# Mutating a nanobody against a Sphingomonadaceae STAS/SEC14 domain-containing protein

Target sequence: MQTASVHTSPDPSALSSRGVLTIAVDRVQNLIKVVGRGFWSVEHVAAHIREFEAVLIEARRSGQPSRTLVDLRDAPVQAPEVAGMLHTAMCRMYRPPERAAIIVASSLVKMQMKRGFNPATHGVFTSETAAELWLNAYHRAC

Starting nanobody, numbered sequentially rather than by an antibody scheme: QVQLQESGGGLVQPGGSLRLSCAASGTTFIFINRGWYRQAPGKERELVASIGSAGNINYAESVEGRFTISRDNVKNTLYLQMNSLKPEDTAMYYCRDFFTESWGQGTQVTVSS

This is the structural model for those sequences.
């Protein structure tokens, strides 16, 4: 007899042992913010990508190009499959003049991540201030 | 800074209904990932319902079919519609914003004949 597996989908109430990936929208600044902490499973990331895509689609209806600030300073190096899913999603979702600034904890991660992104739509930084300046300056497009 | 304020609790008879609200203030953010928790006396705080985007909604088994989570992003307010209330639903109900990990002060729901 095969009993049903007790392995369940990610449960927000069990936060002590799983990572955080959450989204907020700043309506005054017209920007999407994402905070990531800890480690993420494949299932958690897949759900986050769907949620983020829905937020991005809605943001496009504002009539202004979407801007996103992603804070990963508390996220360690992820498993290769998880990192690959996120990288593929980030590269495929954005269209010029949309842009995303990603904040990471170390210069090594910054350099590695920058090699995988189009600099016209994605910037990688170790400073929140630098990320915000870049995000605002690009949007003004001189 | 972020302040979450619950309201709508009270005393109600079994089978009755209540609608809880949680207003977020002190922020320009609209929170996408939000939830309701409850804590009965002597018990652990437990998740009741959570909401994300794209119809990503989860309910505890004990409330599924009776409770409905929803939100109004214009008012930055989270709701919990509670129908067919039972004595075991008696608890302090808290809202939570997962982005800031903030909690509200709670609102008491008491289901008693």
């Amino acid at each position: 007899m095969q009993t049903a597996s007790v392995h369940t989908s990610p449960d927000p109430s069990a936060l002590s042992s799983r990572g955080v990936l959450t989204i907020a929208v700043d309506r005054v600044q017209n920007l999407i913010k994402v905070v990531g902490r800890g480690f993420w499973s494949v299932e958690h990331v897949a759900a986050h990508i769907r949620e983020f895509e829905a937020v991005l689609i809605e943001a496009r209806r504002s009539g202004q190009p979407s801007r996103t600030l992603v804070d990963l300073r508390d996220a360690p190096v992820q498993a290769p499959e998880v990192a690959g899913m996120l990288h593929t999603a980030m590269c495929r979702m954005y269209r010029p003049p949309e842009r995303a600034a990603i904040i990471v904890a170390s210069s090594l991660v910054k350099m590695q991540m920058k090699r995988g992104f189009n600099p016209a739509t994605h910037g990688v930084f170790t400073s929140e201030t630098a990320a915000e300046l870049w995000l605002n300056a690009y949007h003004r497009a001189c | 800074q972020v302040q979450l304020q619950e309201s709508g609790g009270g005393l109600v008879q079994p089978g009755g209904s209540l609608r809880l609200s949680c207003a977020a203030s002190g922020t320009t953010f609209i929170f996408i990932n939000r939830g309701w928790y409850r804590q009965a006396p002597g018990k652990e705080r437990e998740l009741v319902a959570s909401i994300g985007s794209a119809g990503n909604i989860n309910y505890a088994e004990s409330v599924e079919g009776r409770f409905t989570i929803s939100r109004d992003n214009v008012k930055n307010t989270l709701y919990l519609q509670m129908n067919s209330l039972k004595p075991e639903d008696t608890a302090m109900y808290y809202c939570r914003d997962f982005f800031t990990e903030s909690w509200g002060q709670g609102t008491q729901v008491t289901v008693s004949s």

All structures and binding outcomes here are computed predictions, not measurements.

## 1. Ile30Met

Problem: In the binder's CDR1 loop, Ile30 hydrogen-bonds backbone to backbone with target Val25 and rests against Arg27. Would Ile30Met be predicted to mature affinity?

Solution: No, predicted affinity erodes. Met30 keeps those contacts and also packs against Val25, but the binder moves and its Asn56 loses target Glu51. Branched isoleucine may steady the loop better than flexible methionine.

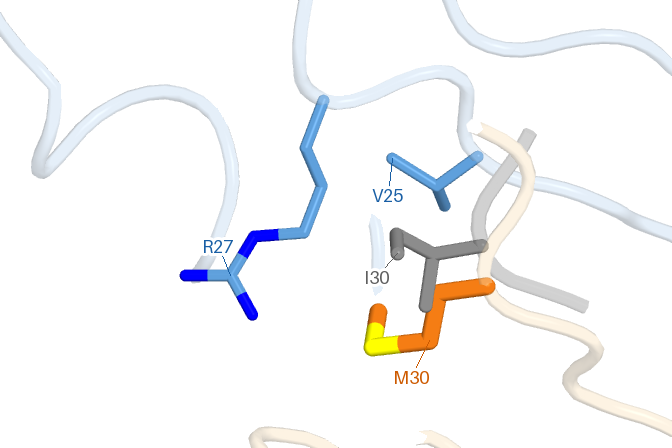
Ile30Met near target Val25 and Arg27, with the old side chain gray, the new one orange and target residues blue. Throughout, dashed lines are the polar contacts of just the one model drawn; only those that persist from model to model count as bonds in the text.

## 2. Phe29Leu

Problem: Binder Phe29, in CDR1, lies against target Ala24, Asp26 and Lys33. Does Phe29Leu leave modelled binding better or worse?

Solution: Better, and this mutant becomes the current lead. Leu29 retains Ala24 and Asp26 but gives up Lys33. A smaller hydrophobic side chain may sit more comfortably against this target strand.

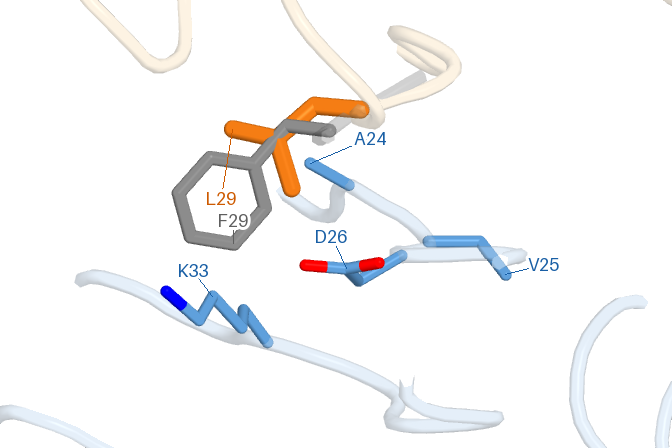
Phe29Leu with target Ala24, Val25, Asp26 and Lys33.

## 3. Thr28Val/Asn33Thr

Problem: In CDR1, Thr28 hydrogen-bonds to target Asp26 and touches Val28. Binder Asn33 touches target Thr22 and hydrogen-bonds to Glu51 and the Ile23 backbone. Would you expect Thr28Val/Asn33Thr to help engagement?

Solution: No, it should hinder engagement. The new valine trades the Asp26 hydrogen bond for packing and a backbone bond to target Arg27, while Thr33 only grazes the old partners. Binder Ile32 also loses its backbone bond to Ile23. Disrupted strand pairing may be responsible, but the mutations' effects cannot be separated here.

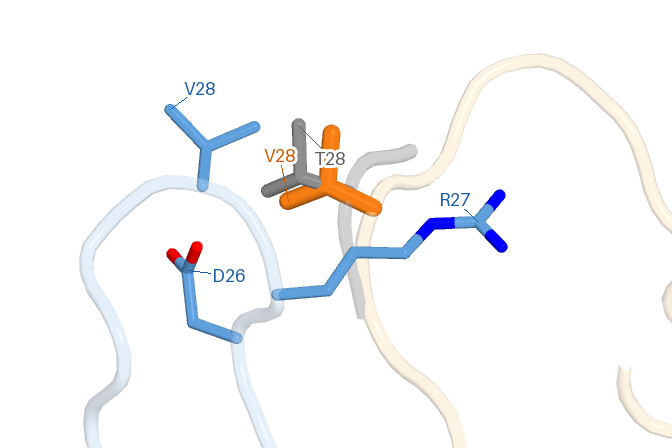
Thr28Val with target Asp26, Arg27 and Val28.

## 4. Phe99Tyr

Problem: Binder Phe99, in CDR3, covers target strand residues Thr22 to Ala24 and Lys33 to Val35. Which way does predicted binding move with Phe99Tyr?

Solution: Neither way, so Phe99 stays. Tyr99 keeps the same partners except Thr22. The ring probably does the work, with the hydroxyl adding little.

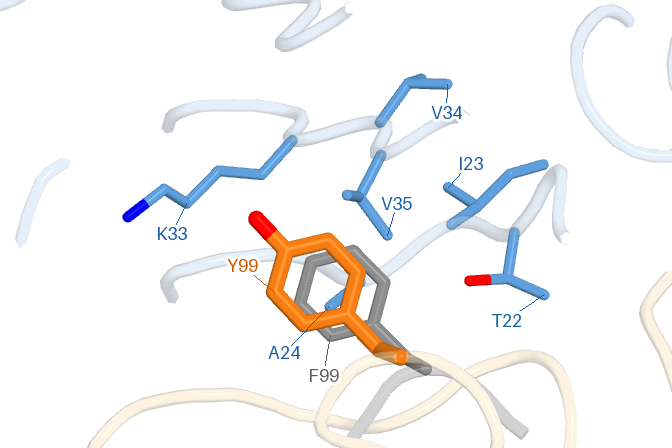
Phe99Tyr with target Thr22 to Ala24 and Lys33 to Val35.

## 5. Ser53Leu

Problem: Binder Ser53, in CDR2, touches the target's helical Glu51 and hydrogen-bonds to its backbone. If we make Ser53Leu, do we lose predicted affinity?

Solution: No, we gain it, and Leu53 joins Leu29 in the current lead. The binder repositions and Leu53 has no consistent target partner, so its contacts do not explain the gain.

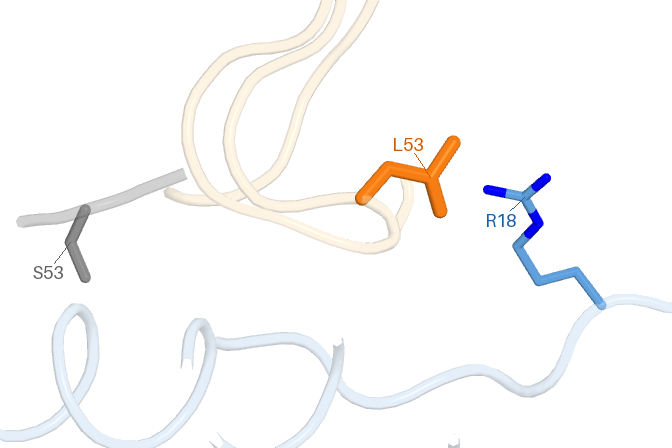
Ser53Leu near target Arg18, with the old binder overlaid on the new pose.

## 6. Asn33Thr

Problem: In the current lead, binder Asn33 touches target Thr22 and hydrogen-bonds to the Ile23 backbone. Is predicted binding lower or higher after Asn33Thr alone?

Solution: Much lower. Thr33 hydrogen-bonds to target Glu51 but loses both strand contacts. Asparagine's amide seems to suit the strand edge in a way that a short, branched side chain cannot.

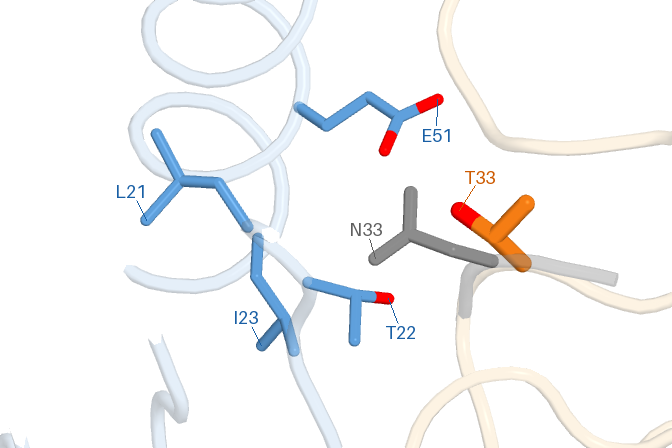
Asn33Thr with target Leu21, Thr22, Ile23 and Glu51.

## 7. Gly52Pro

Problem: Binder Gly52, in CDR2, only brushes target His44. Would Gly52Pro count as affinity-maturing in the model?

Solution: No, predicted affinity erodes sharply. Pro52 skims target Glu51, and binder Thr28 gains a backbone bond to target Arg27. Proline's rigid ring may forbid a loop shape that glycine allows.

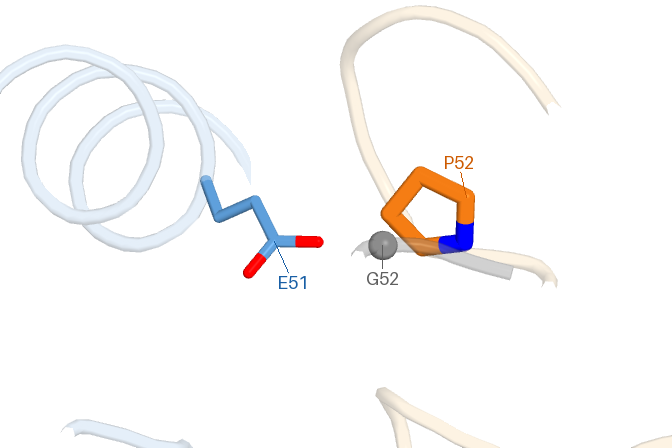
Gly52Pro near target Glu51, with the old binder overlaid on the new pose.

## 8. Asn33Lys

Problem: Binder Asn33 meets target Thr22 and bonds to the Ile23 backbone. Does Asn33Lys leave modelled binding better or worse than the current lead?

Solution: Worse. The lysine makes only glancing contact with Thr22 and Ile23 and forms no salt bridge with nearby target Glu51. Like threonine, it apparently cannot reproduce the amide's hydrogen-bonding geometry.

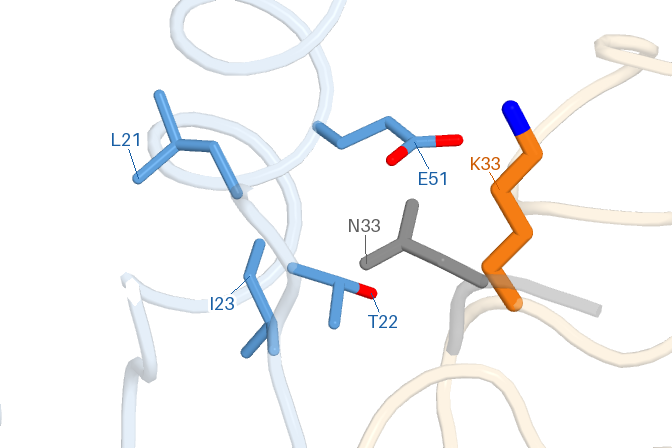
Asn33Lys with target Leu21, Thr22, Ile23 and Glu51.

## 9. Phe31Gln

Problem: Binder Phe31, in CDR1, lightly touches target Ile23 and Ala24. Would you expect Phe31Gln to help engagement?

Solution: No, it should greatly hinder engagement. Gln31 is just as peripheral. Binder Leu29 and Glu101 gain packing against target Lys33 and Arg37, respectively, but Asn33 loses Thr22 and Ile23. The aromatic ring may help hold CDR1 in shape.

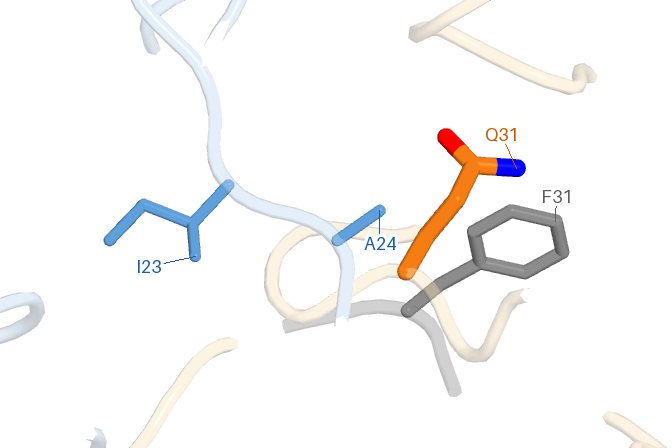
Phe31Gln with target Ile23 and Ala24.

## 10. Asn33Glu/Ile51Val

Problem: Binder Asn33 engages target Thr22 and Ile23, while Ile51 in CDR2 grazes target Glu51. Which way does predicted binding move with Asn33Glu/Ile51Val?

Solution: Steeply downward, with no reliable bound structure. The new glutamate could be repelled by target Glu51, although the valine may also contribute.

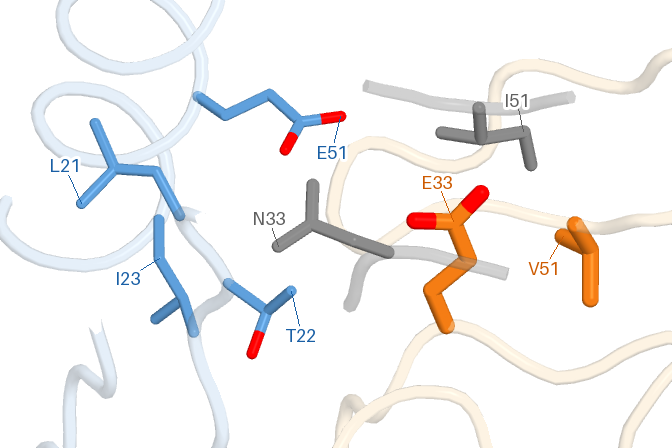
Asn33Glu/Ile51Val with target Leu21, Thr22, Ile23 and Glu51.

## 11. Leu53Phe

Problem: Binder Leu53 has no consistent target partner. If we make Leu53Phe, do we lose predicted affinity?

Solution: Yes, it falls. Phe53 lies along target Glu51, Ala54, Val55 and Glu58, with a backbone hydrogen bond to Glu51. These added contacts do not explain the loss, though accommodating the ring may compromise the overall fit.

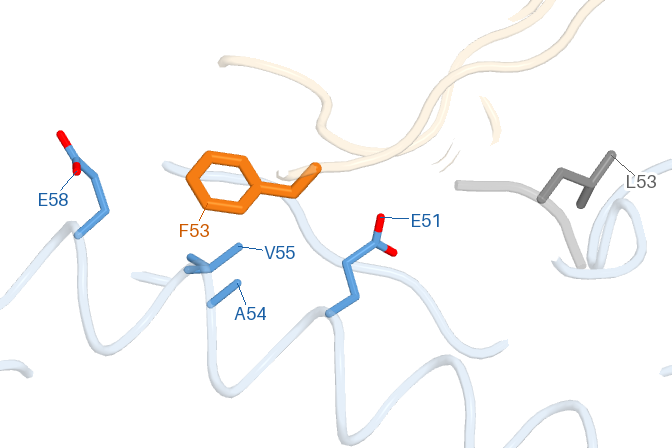
Leu53Phe with target Glu51, Ala54, Val55 and Glu58, the old binder overlaid on the new pose.

## 12. Ala54Leu

Problem: The binder's Ala54, in CDR2, skims target His44. Is predicted binding lower or higher after Ala54Leu?

Solution: Essentially the same, so alanine stays. Leu54 reaches the target's Arg50 and Ala54, while binder Asn33 loses its bond to the Ile23 backbone. The gain and loss may cancel.

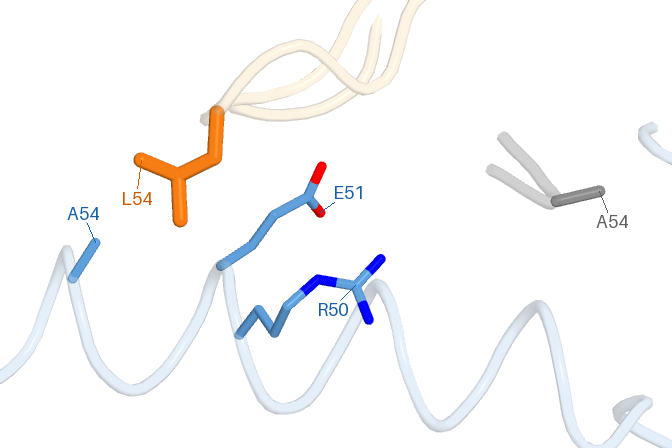
Ala54Leu with target Arg50, Glu51 and Ala54, the old binder overlaid on the new pose.

## 13. Asn56Ser/Phe98Tyr

Problem: Asn56 in CDR2 brushes target Ala47, and Phe98 in CDR3 brushes target Val20 and Thr22. Would Asn56Ser/Phe98Tyr be predicted to mature affinity?

Solution: No, predicted affinity stays flat and the current lead stands. Ser56 grazes Ala47 and Arg50, and Tyr98 keeps the same faint contacts. Conservative changes at the rim probably alter little.

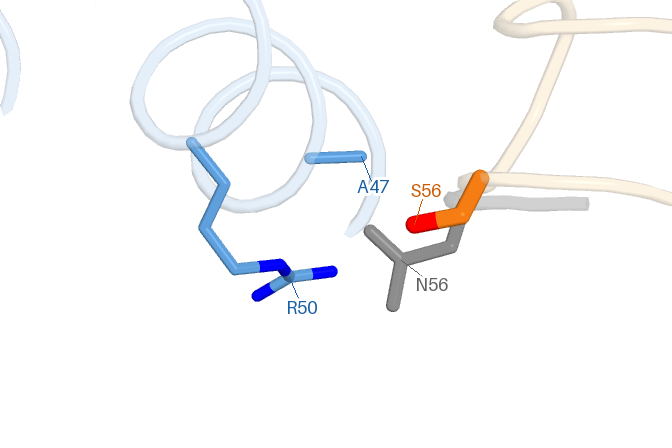
Asn56Ser with target Ala47 and Arg50.

## 14. Arg34Met/Phe98Tyr

Problem: Arg34 in CDR1 has no consistent target partner, and binder Phe98 only skims target Val20 and Thr22. Does Arg34Met/Phe98Tyr leave modelled binding better or worse?

Solution: Better, and both mutations enter the current lead. Met34 also has no consistent partner. Tyr98 additionally brushes target Arg37, against which binder Glu101 now packs. Removing a positive charge may help CDR3 settle, but neither mutation is tested alone, so the credit stays with the pair.

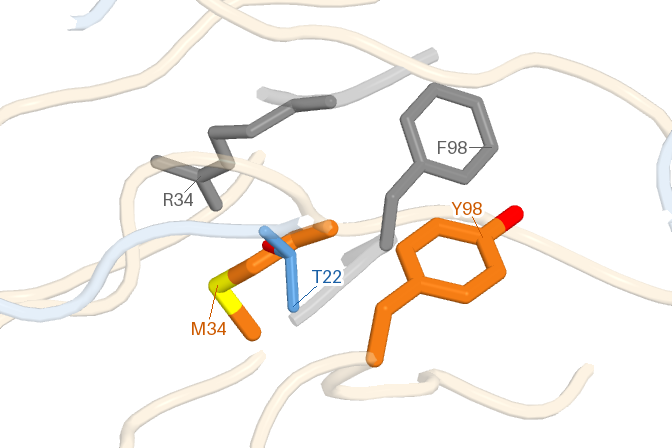
Arg34Met/Phe98Tyr with target Thr22.

## 15. Leu29Val/Tyr59His

Problem: Binder Leu29 rests against target Ala24 and Asp26, while Tyr59 in CDR2 makes no lasting target contact. Would you expect Leu29Val/Tyr59His to help engagement?

Solution: No, it should hinder engagement severely. Val29 keeps both partners and His59 gains none, but the binder moves and its Ala54 leaves target Arg50. The contacts do not reveal which mutation is responsible.

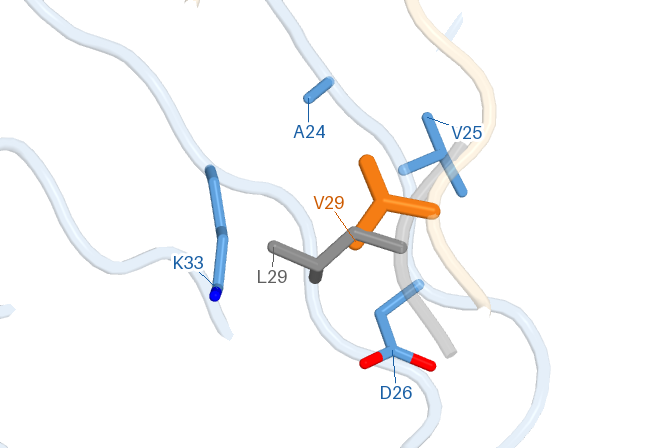
Leu29Val with target Ala24, Val25, Asp26 and Lys33.

## 16. Leu29Ala/Asn33Asp

Problem: Binder Leu29 touches target Ala24 and Asp26, and Asn33 now hydrogen-bonds to target Thr22 and Glu51. Which way does predicted binding move with Leu29Ala/Asn33Asp?

Solution: Far downward, and no dependable complex emerges. Alanine removes hydrophobic surface, while aspartate replaces a hydrogen-bond donor with a negative charge near Glu51. Either could be costly.

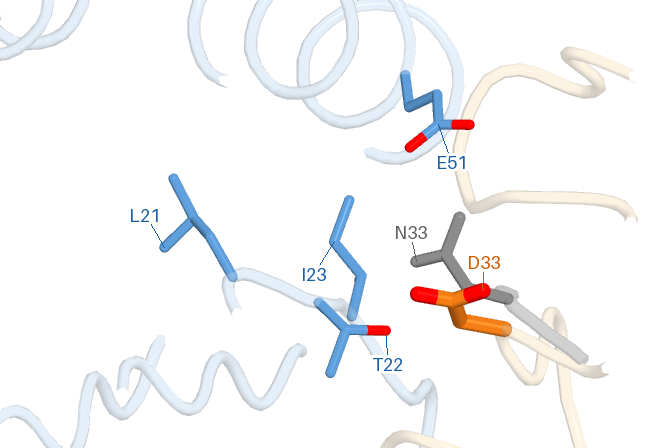
Asn33Asp with target Leu21, Thr22, Ile23 and Glu51, the mutant overlaid on the earlier design's pose.

## What this target wants from a binder

The best design is mutant 14, carrying Phe29Leu/Arg34Met/Ser53Leu/Phe98Tyr. It is predicted to bind far better than the starting nanobody, through a confidently modelled interface.

Final sequence: QVQLQESGGGLVQPGGSLRLSCAASGTTLIFINMGWYRQAPGKERELVASIGLAGNINYAESVEGRFTISRDNVKNTLYLQMNSLKPEDTAMYYCRDYFTESWGQGTQVTVSS

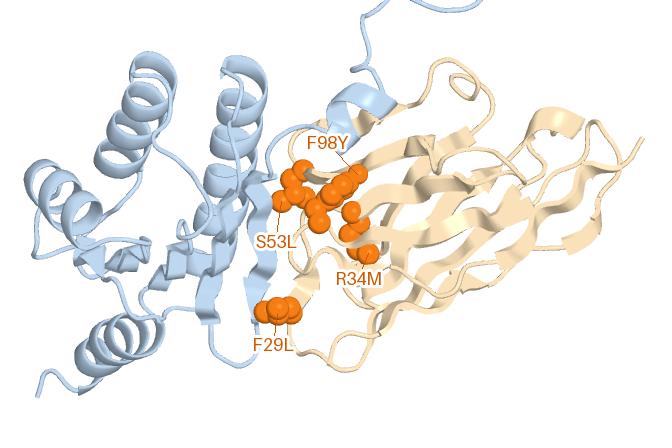
The final complex, with the target pale blue, the binder pale orange and mutated side chains as orange spheres.

The predictions favor a CDR1 that pairs with the target's strand, using the backbones of Ile30 and Ile32 to bond with target Val25 and Ile23. Around this pairing they favor Thr28 bonding to target Asp26, a medium-sized hydrophobic leucine at binder position 29, and Phe31. Binder position 33 prefers asparagine, whose neutral amide links target Thr22 and Glu51. Every mutant replacing it fares worse.

In CDR3, the models support an aromatic ring at 99, either phenylalanine or tyrosine, and show Glu101 forming a salt bridge with target Arg37. Met34 and Tyr98 are favored as a pair. Against the target's helix, CDR2 does best with Gly52 and Leu53, and in the final model Leu53 and Asn56 both contact target Glu51.

The predictions argue against methionine at binder position 30, glutamine at 31, threonine or charged residues at 33, proline at 52 and phenylalanine at 53. Extra contacts alone do not ensure better predicted binding, and residues that scarcely meet the target can still matter greatly.